Side-chain recognition between a minibinder and YbeY

The starting design is a 63-residue minibinder that rests the side of its β-sheet against endoribonuclease YbeY from an unclassified Candidatus Rokubacteria organism. All structures and binding effects described here are computed, not measured, and may be mistaken.

Target sequence: MPCVVVNRRRPGLRAAGRVARAAERALAALGRPGGEVEVLLVEDAEIRRLNGAWRGVPRRTDVLAFPLETPGPAALVGQVVISIDTAARQAQRVGVPLAAELELLVTHGVLHLVGYDDRDPVEARLMHEREREVLGARAPAALWKGLLA

Starting binder sequence: MEKVPVEIRIHKPSGEVIVLEGEVPNEPIVTVSAEIDGIRLIFRAKLDREKRIVDVYVKVYAR

Co-folded model of the target and the binder:
């Protein structure tokens, strides 16, 4: 099954197809071809509420990832929630199209779903390197300004 | 396919547990869907066939 994007903002997001394909490319690159991810595109208010309810941090964020805790092989890898509002502000700050920022965020979410963790500095560096490999030449160069810091 | 009534226990990272009632196929691994906090979430988890309990331990990551 292809990855599914549910857009909860109105009007609809033209980049939803690009987000779905980025998730599929990330899964394939990470050894999960044919894996399934549900991506929810929401407002700041909704992601702030979810961040508070699930992580105890009632602040907006750009992405939340909910991996499955299923033993054994499973096609469904997890759910990724992205704030379009936060993504748009970050894209403007960096000088890239919103779609490029969303592709980075969904890729970041998928990395978490398959087990990457960025709390430890060494692991964070590995995760950022992997993001770069997965996104490759498709990403605008400006997108990487934050990762070099 | 035979469905059995179950108690679904959703464990948040904080340790808080949300308890829901549902029905699932009588299989060792089941898929449960729930609407929690306005988001539809999908989980795969073991079914304790004797106790009719499904425990889901949710991890949540942010950037």
């Amino acid at each position: 099954m292809p990855c599914v994007v549910v857009n909860r903002r109105r009007p609809g997001l033209r980049a939803a197809g690009r987000v779905a394909r980025a998730a599929e490319r990330a899964l394939a690159a990470l050894g999960r071809p044919g894996g399934e991810v549900e991506v929810l595109l929401v407002e700041d208010a909704e992601i702030r509420r979810l961040n508070g309810a699930w992580r105890g941090v009632p602040r907006r964020t750009d992405v939340l990832a909910f991996p499955l805790e299923t033993p054994g092989p499973a096609a469904l890898v997890g759910q990724v929630v992205i704030s379009i509002d936060t993504a748009a502000r970050q894209a403007q700050r960096v000088g890239v199209p919103l779609a490029a920022e969303l592709e980075l965020l969904v890729t970041h979410g998928v990395l978490h779903l398959v087990g990457y963790d960025d709390r430890d500095p060494v692991e964070a560096r590995l995760m950022h390197e992997r993001e770069r490999e997965v996104l490759g030449a498709r990403a605008p160069a400006a997108l990487w300004k934050g990762l070099l810091a | 396919m035979e469905k059995v009534p179950v108690e679904i226990r959703i464990h948040k990272p904080s340790g808080e547990v949300i308890v829901l009632e549902g029905e699932v196929p009588n299989e060792p691994i089941v898929t449960v869907s729930a609407e929690i906090d306005g988001i539809r979430l999908i989980f795969r988890a073991k079914l304790d066939r004797e106790k009719r309990i499904v425990d889901v331990y949710v991890k949540v990551y942010a950037r």

The binder's fourth and fifth strands supply most of the interface. Its I10, K12, I36, L41, V58 and V60 gather around W54, a tryptophan on a target helix, while its Y61 makes a main-chain hydrogen bond with A65 on a target strand. At the binder's C-terminus, R63 forms salt bridges with target D62 and E101. This sequence is the first working design, and each variant is compared with the working design from which it is made.

The first variant combines R40N, in the fourth strand, with K59R, in the fifth, and is predicted to be neutral. Binder R40 only grazes target L40, whereas the asparagine makes a backbone hydrogen bond with target Q79. Either basic residue at position 59 lies against target P67. Contacts with target L68 and L64 lapse elsewhere, perhaps offsetting the new bond. Neither replacement is kept.

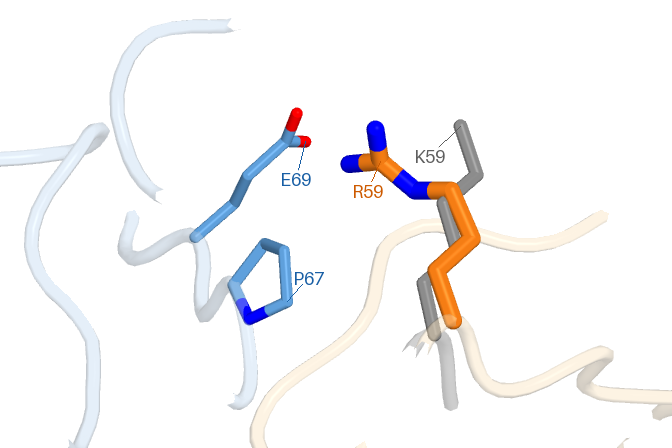
Close-up of K59R near target P67 and E69, with the old side chain in gray, the new one in orange and the target's residues in blue. In every panel, a dashed line is a polar contact in that particular model; some don't hold up in repeat predictions, and the text doesn't count them.

I42A, in the fourth strand, is predicted to be beneficial. The isoleucine touches target L76 and has a backbone hydrogen bond with target Q79; the alanine instead pairs its main chain with that of target E69. The pose shifts, bringing binder P13 and S14 against target W54 and R55, while binder I10, R44 and V58 give up some packing. The gain may owe more to this new seating than to the methyl group itself. I42A enters the working design.

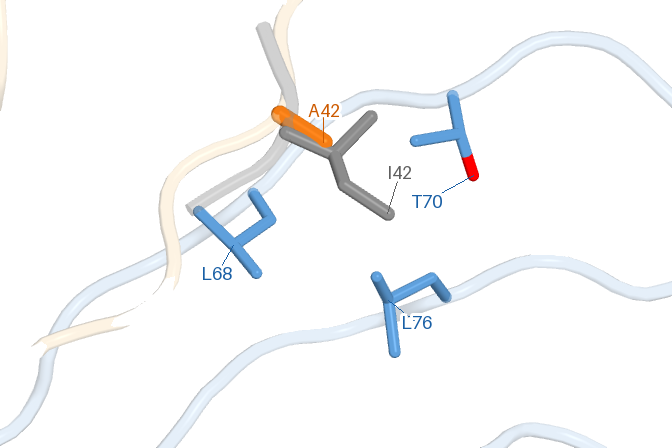
I42A beside target L68, T70 and L76, with the old binder superposed on the new pose.

In the loop after the first strand, S14W is predicted to be deleterious. Serine lies against target R55 and shares a main-chain hydrogen bond with target W54. Tryptophan touches target R55 and G56 but loses that bond, suggesting that its bulk keeps the loop backbone from approaching as before. Serine stays.

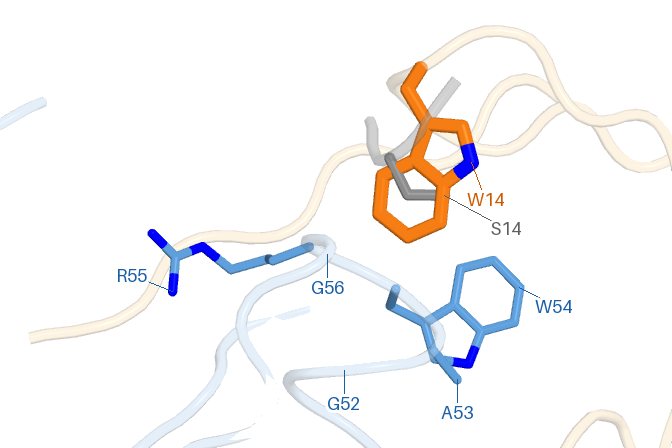
S14W with the target segment from G52 to G56.

The replacement R63M, at the binder's C-terminus, is predicted to be deleterious. Methionine preserves the packing against target D62, V63, L105 and H108 and even adds a main-chain hydrogen bond with D62. Being uncharged, however, it cannot keep the salt bridge to that aspartate. The lost ion pair is the likely cost, and arginine is retained.

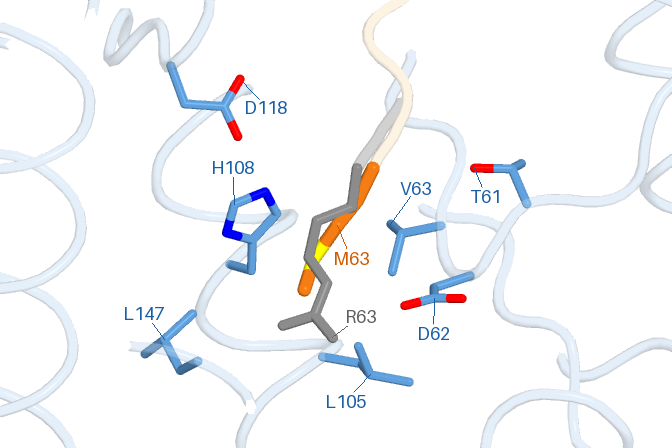
R63M among target residues including D62, V63, L105 and H108.

For F43Q, in the fourth strand, the predicted effect is beneficial. Phenylalanine leans on target L68, whereas the glutamine amide hydrogen-bonds to the backbone of target P67. Binder A42 takes over the contact with L68, and binder R44 gains a backbone hydrogen bond with target E69 while leaving target P71. Contacts around target W54 are also reshuffled. Better polar pairing along the target loop plausibly explains the gain, and F43Q is carried forward.

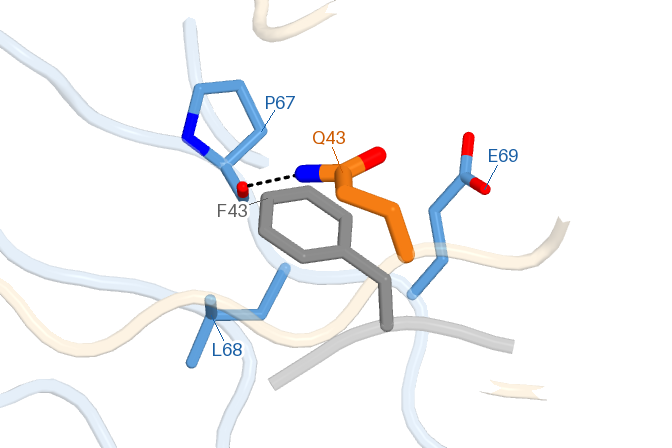
F43Q alongside target P67, L68 and E69.

L41Y, on the same strand, is predicted to be deleterious. Both side chains reach target W54, but with tyrosine present, binder I39 loses its contact with that tryptophan and binder Q43 loses its bond to target P67. The larger, rigid ring seems to disturb its neighbours without finding a new partner. The working design keeps leucine.

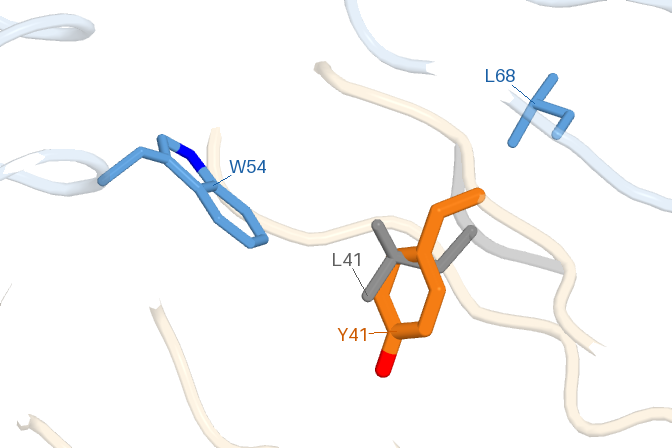
L41Y near target W54 and L68.

The fifth-strand replacement V60D is predicted to be strongly deleterious. Valine nestles among target W54, R55 and F66. Aspartate gains a salt bridge with R55 but loses W54, and contacts with target L68 and L105 disappear elsewhere. A carboxylate is costly to strip of water, and in this largely aromatic setting the ion pair probably falls far short of repaying that cost. The variant is set aside.

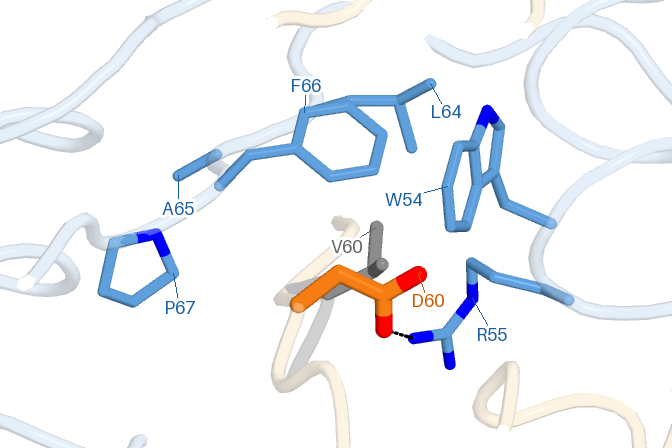
V60D with target W54, R55 and the stretch from L64 to P67.

Made together in the fourth strand, L41V and A42I are predicted to be beneficial. The shorter valine only skims target W54 and L68, while isoleucine keeps the alanine's contact with L68 and its main-chain bond to target E69. Binder R40 settles against target L76 and Q79, and binder D37 gains a backbone hydrogen bond with target R49. Isoleucine thus returns to position 42 with different partners from those it had at the start, so its value appears to depend on context. Neither replacement can be credited alone, and both are adopted.

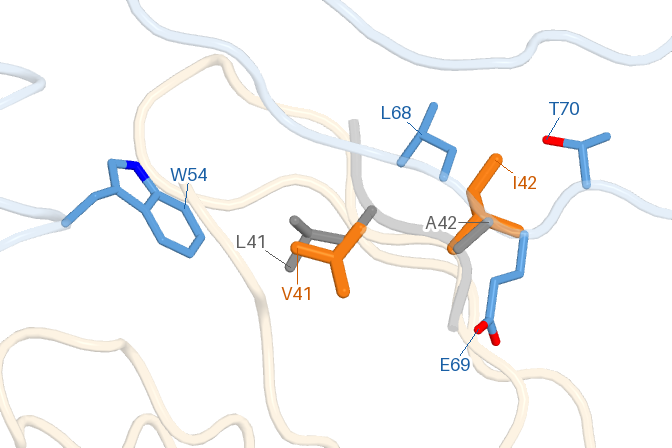
L41V and A42I with target W54, L68, E69 and T70.

R40L, also in the fourth strand, is predicted to be neutral. Leucine gives up the salt bridge with target E38 and the contact with target L76, yet still touches target L68 and Q79 and keeps the backbone bond to the latter. This salt bridge apparently adds little net benefit, as is common when water competes for the charges. The working design is unchanged.

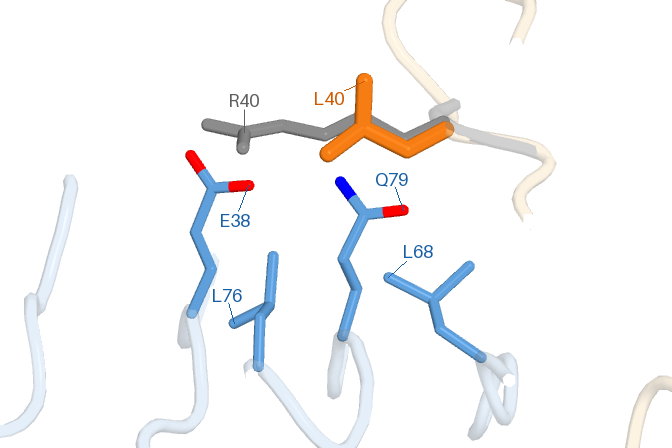
R40L near target E38, L68, L76 and Q79.

At the neighbouring position, I39M is predicted to be beneficial. Isoleucine contacts target L50, W54 and F66. Methionine holds on to these and extends to L40, Q79 and V81 on the target's strands, while binder D37 comes to rest against W54. The longer, unbranched side chain probably fills this mostly hydrophobic hollow more completely. I39M joins the working design.

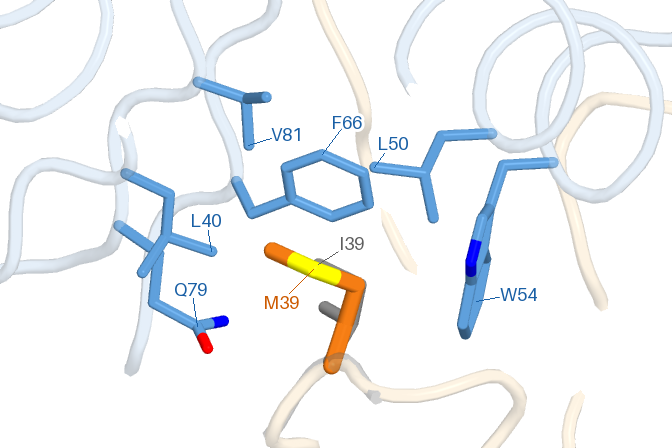
I39M among target L40, L50, W54, F66, Q79 and V81.

The loop replacement P13W is predicted to be deleterious. Proline sits against target W54; tryptophan instead makes a main-chain bond with it and lies against target R55. Binder S14 and V60 gain contacts, while binder M39 no longer reaches target L40. These exchanges do not clearly explain the result, though losing proline's restraint on the loop may matter. Proline remains.

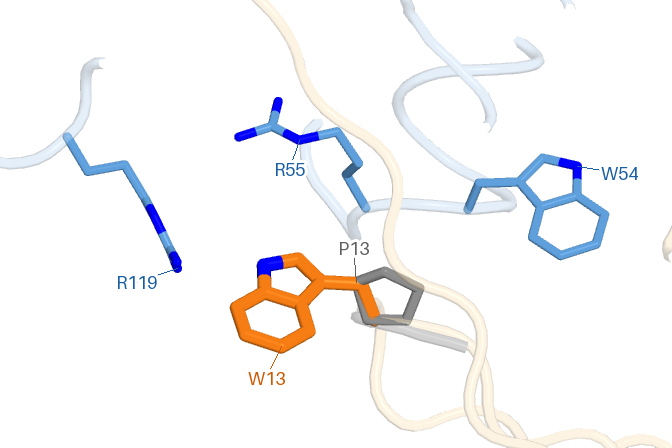
P13W with target W54, R55 and R119.

A variant pairing I18V, in the second strand, with R40L is predicted to be neutral. Position 18 has no lasting contact with the target as either residue. Leucine at position 40 again loses target E38 and L76 while keeping L68 and Q79, consistent with its behaviour alone. Neither replacement is taken up.

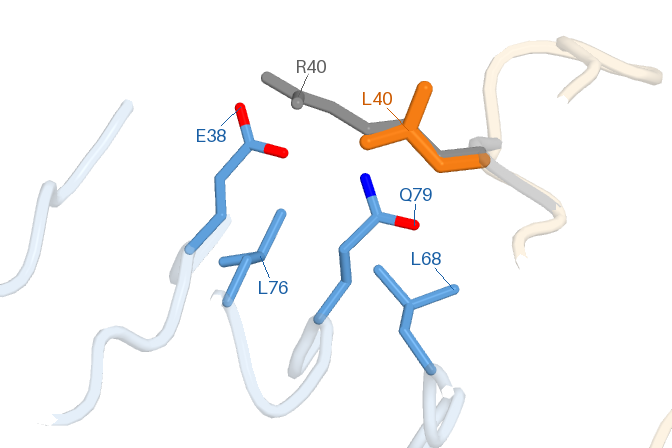
R40L in the paired variant, with target E38, L68, L76 and Q79.

The combination of T31R, in the third strand, and M39Q is predicted to be deleterious. Where threonine only brushes target E69, arginine hydrogen-bonds to its backbone and touches target P71. Glutamine at position 39 hydrogen-bonds to target Q79 but loses target L40 and V81, and binder R40 lets go of Q79. The bond between binder D37 and target R49 also goes. A polar amide in the hydrophobic hollow is a plausible cause, but its effect cannot be separated from that of T31R. Both are dropped.

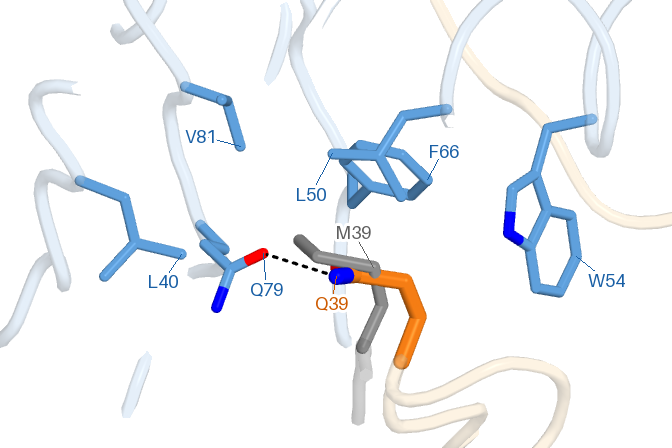
M39Q among target L40, L50, W54, F66, Q79 and V81.

Reversing a fifth-strand charge with K59E is predicted to be neutral. Lysine and glutamate alike make only glancing contact with target A65, F66 and P67, none of which is charged, so there seems to be little here to distinguish them. Binder M39 loses touch with target L40 at no evident cost. Lysine is kept.

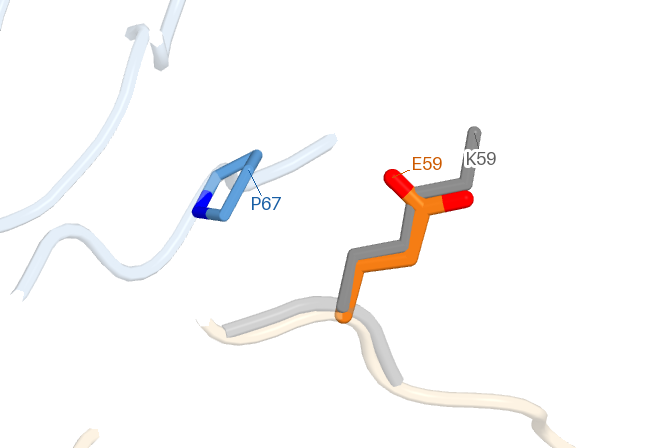
K59E beside target P67.

V60M, one residue along, is predicted to be deleterious. Methionine keeps the valine's contacts with target W54, R55 and F66 and adds target L64. Binder R63 adjusts, gaining backbone bonds with target T61 and V63 but leaving target L105. The contacts alone give no clear reason for the outcome; the site may suit a compact, β-branched residue, which also favors strand geometry. Valine stays in place.

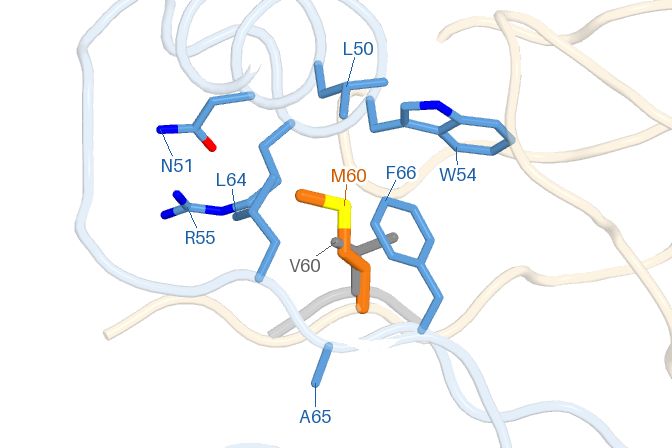
V60M among target residues including W54, R55, L64 and F66.

The predicted effect of I36V, in the third strand, is neutral. Both residues rest against target W54, and the surrounding contacts are unchanged, so the extra carbon of isoleucine appears dispensable. The working design continues with isoleucine.

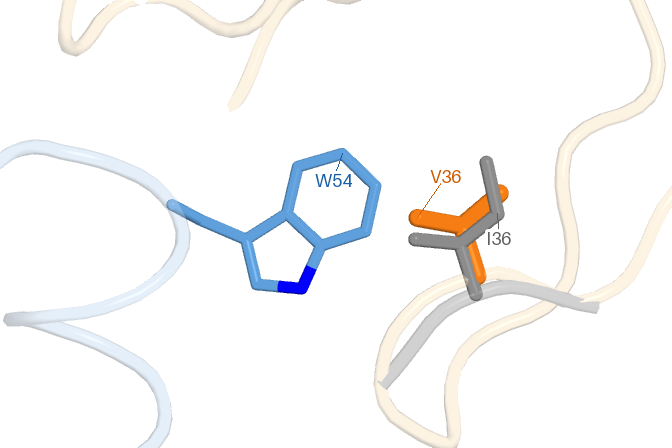
I36V next to target W54.

Introducing an aromatic ring into the fifth strand with K59Y is predicted to be neutral. Like lysine, tyrosine stays at the fringe of target A65, F66 and P67, although binder Q43 loses its contact with target E69. Together with the arginine and glutamate variants, this suggests that side chain 59 contributes little to recognition. The replacement is not retained.

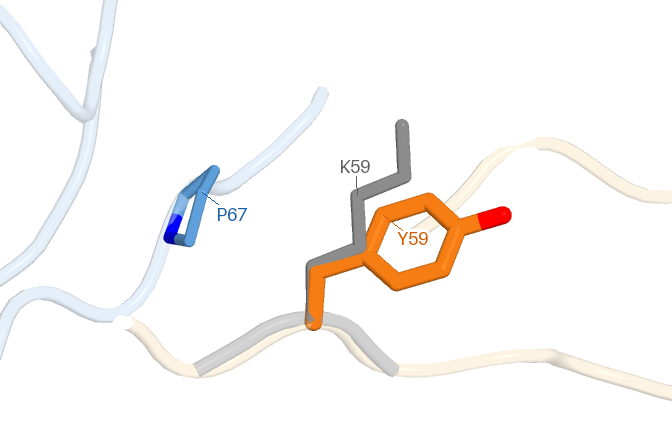
K59Y beside target P67.

A62G, at the end of the fifth strand, is predicted to be neutral. Removing the methyl group reduces the contact with target R55 to a light touch. Binder R63 loses its packing against target D62, V63 and L105, but gains a backbone bond with target T61 and keeps its salt bridge. This fits the inference that the terminal arginine's charge matters more than its exact packing. Alanine is retained.

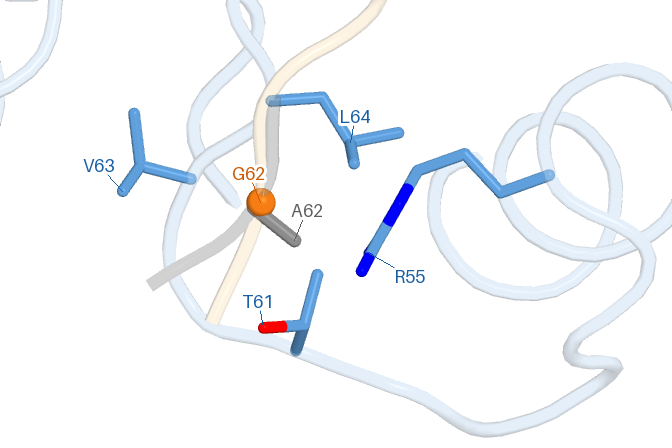
A62G with target R55, T61, V63 and L64.

On the same strand, Y61F is predicted to be neutral. Phenylalanine reproduces both the main-chain hydrogen bond with target A65 and the contacts with target P67 and H112. The hydroxyl group seems to add little, and the working design keeps tyrosine.

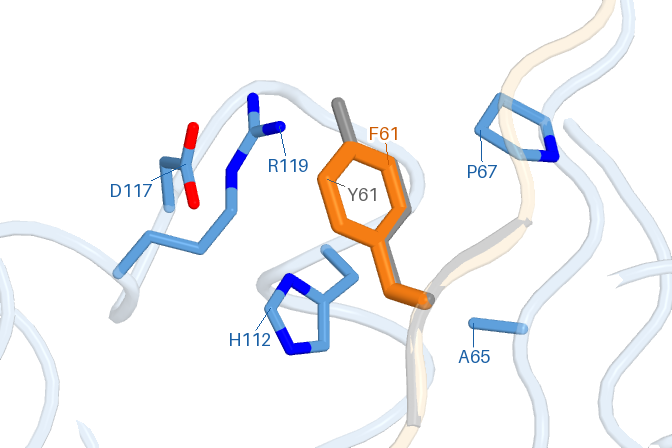
Y61F with target A65, P67, H112, D117 and R119.

The best design overall is the one reached with I39M. It differs from the start by I39M, L41V and F43Q, position 42 having returned to isoleucine. It is predicted to be a far better binder than the starting design, and its interface is modelled with confidence.

Final binder sequence: MEKVPVEIRIHKPSGEVIVLEGEVPNEPIVTVSAEIDGMRVIQRAKLDREKRIVDVYVKVYAR

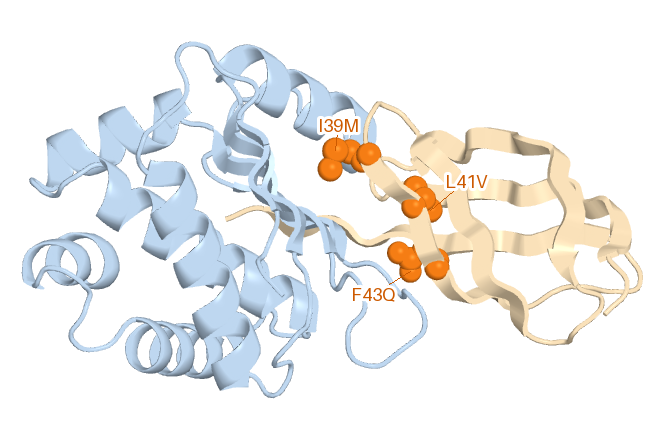
The whole final complex, with the target in pale blue, the binder in pale orange and the side chains that differ from the start as orange spheres.

Against this target, the predictions favor well-fitted nonpolar side chains around target W54 and F66. Binder position 39 does best with a long, flexible methionine reaching toward target V81, and position 60 with a compact valine. A modest aliphatic residue suits position 41, where valine is favored in combination with isoleucine at 42. Binder P13 and S14 complete this region by holding a loop against target W54 and R55.

The favored polar contacts largely involve the target's backbone: binder I42 and R44 bond to E69, a glutamine at binder position 43 to P67, and binder Y61 to A65. Arginine is preferred at binder position 63, opposite target D62, whereas the charges at binder positions 40 and 59 appear optional, and positions 36, 61 and 62 tolerate slight trimming. The predictions argue against large aromatic residues at binder positions 13, 14 and 41, against an uncharged methionine at 63 and, less certainly, against a polar residue at 39. At position 60 they disfavor a longer side chain and, most strongly of all, a negative charge.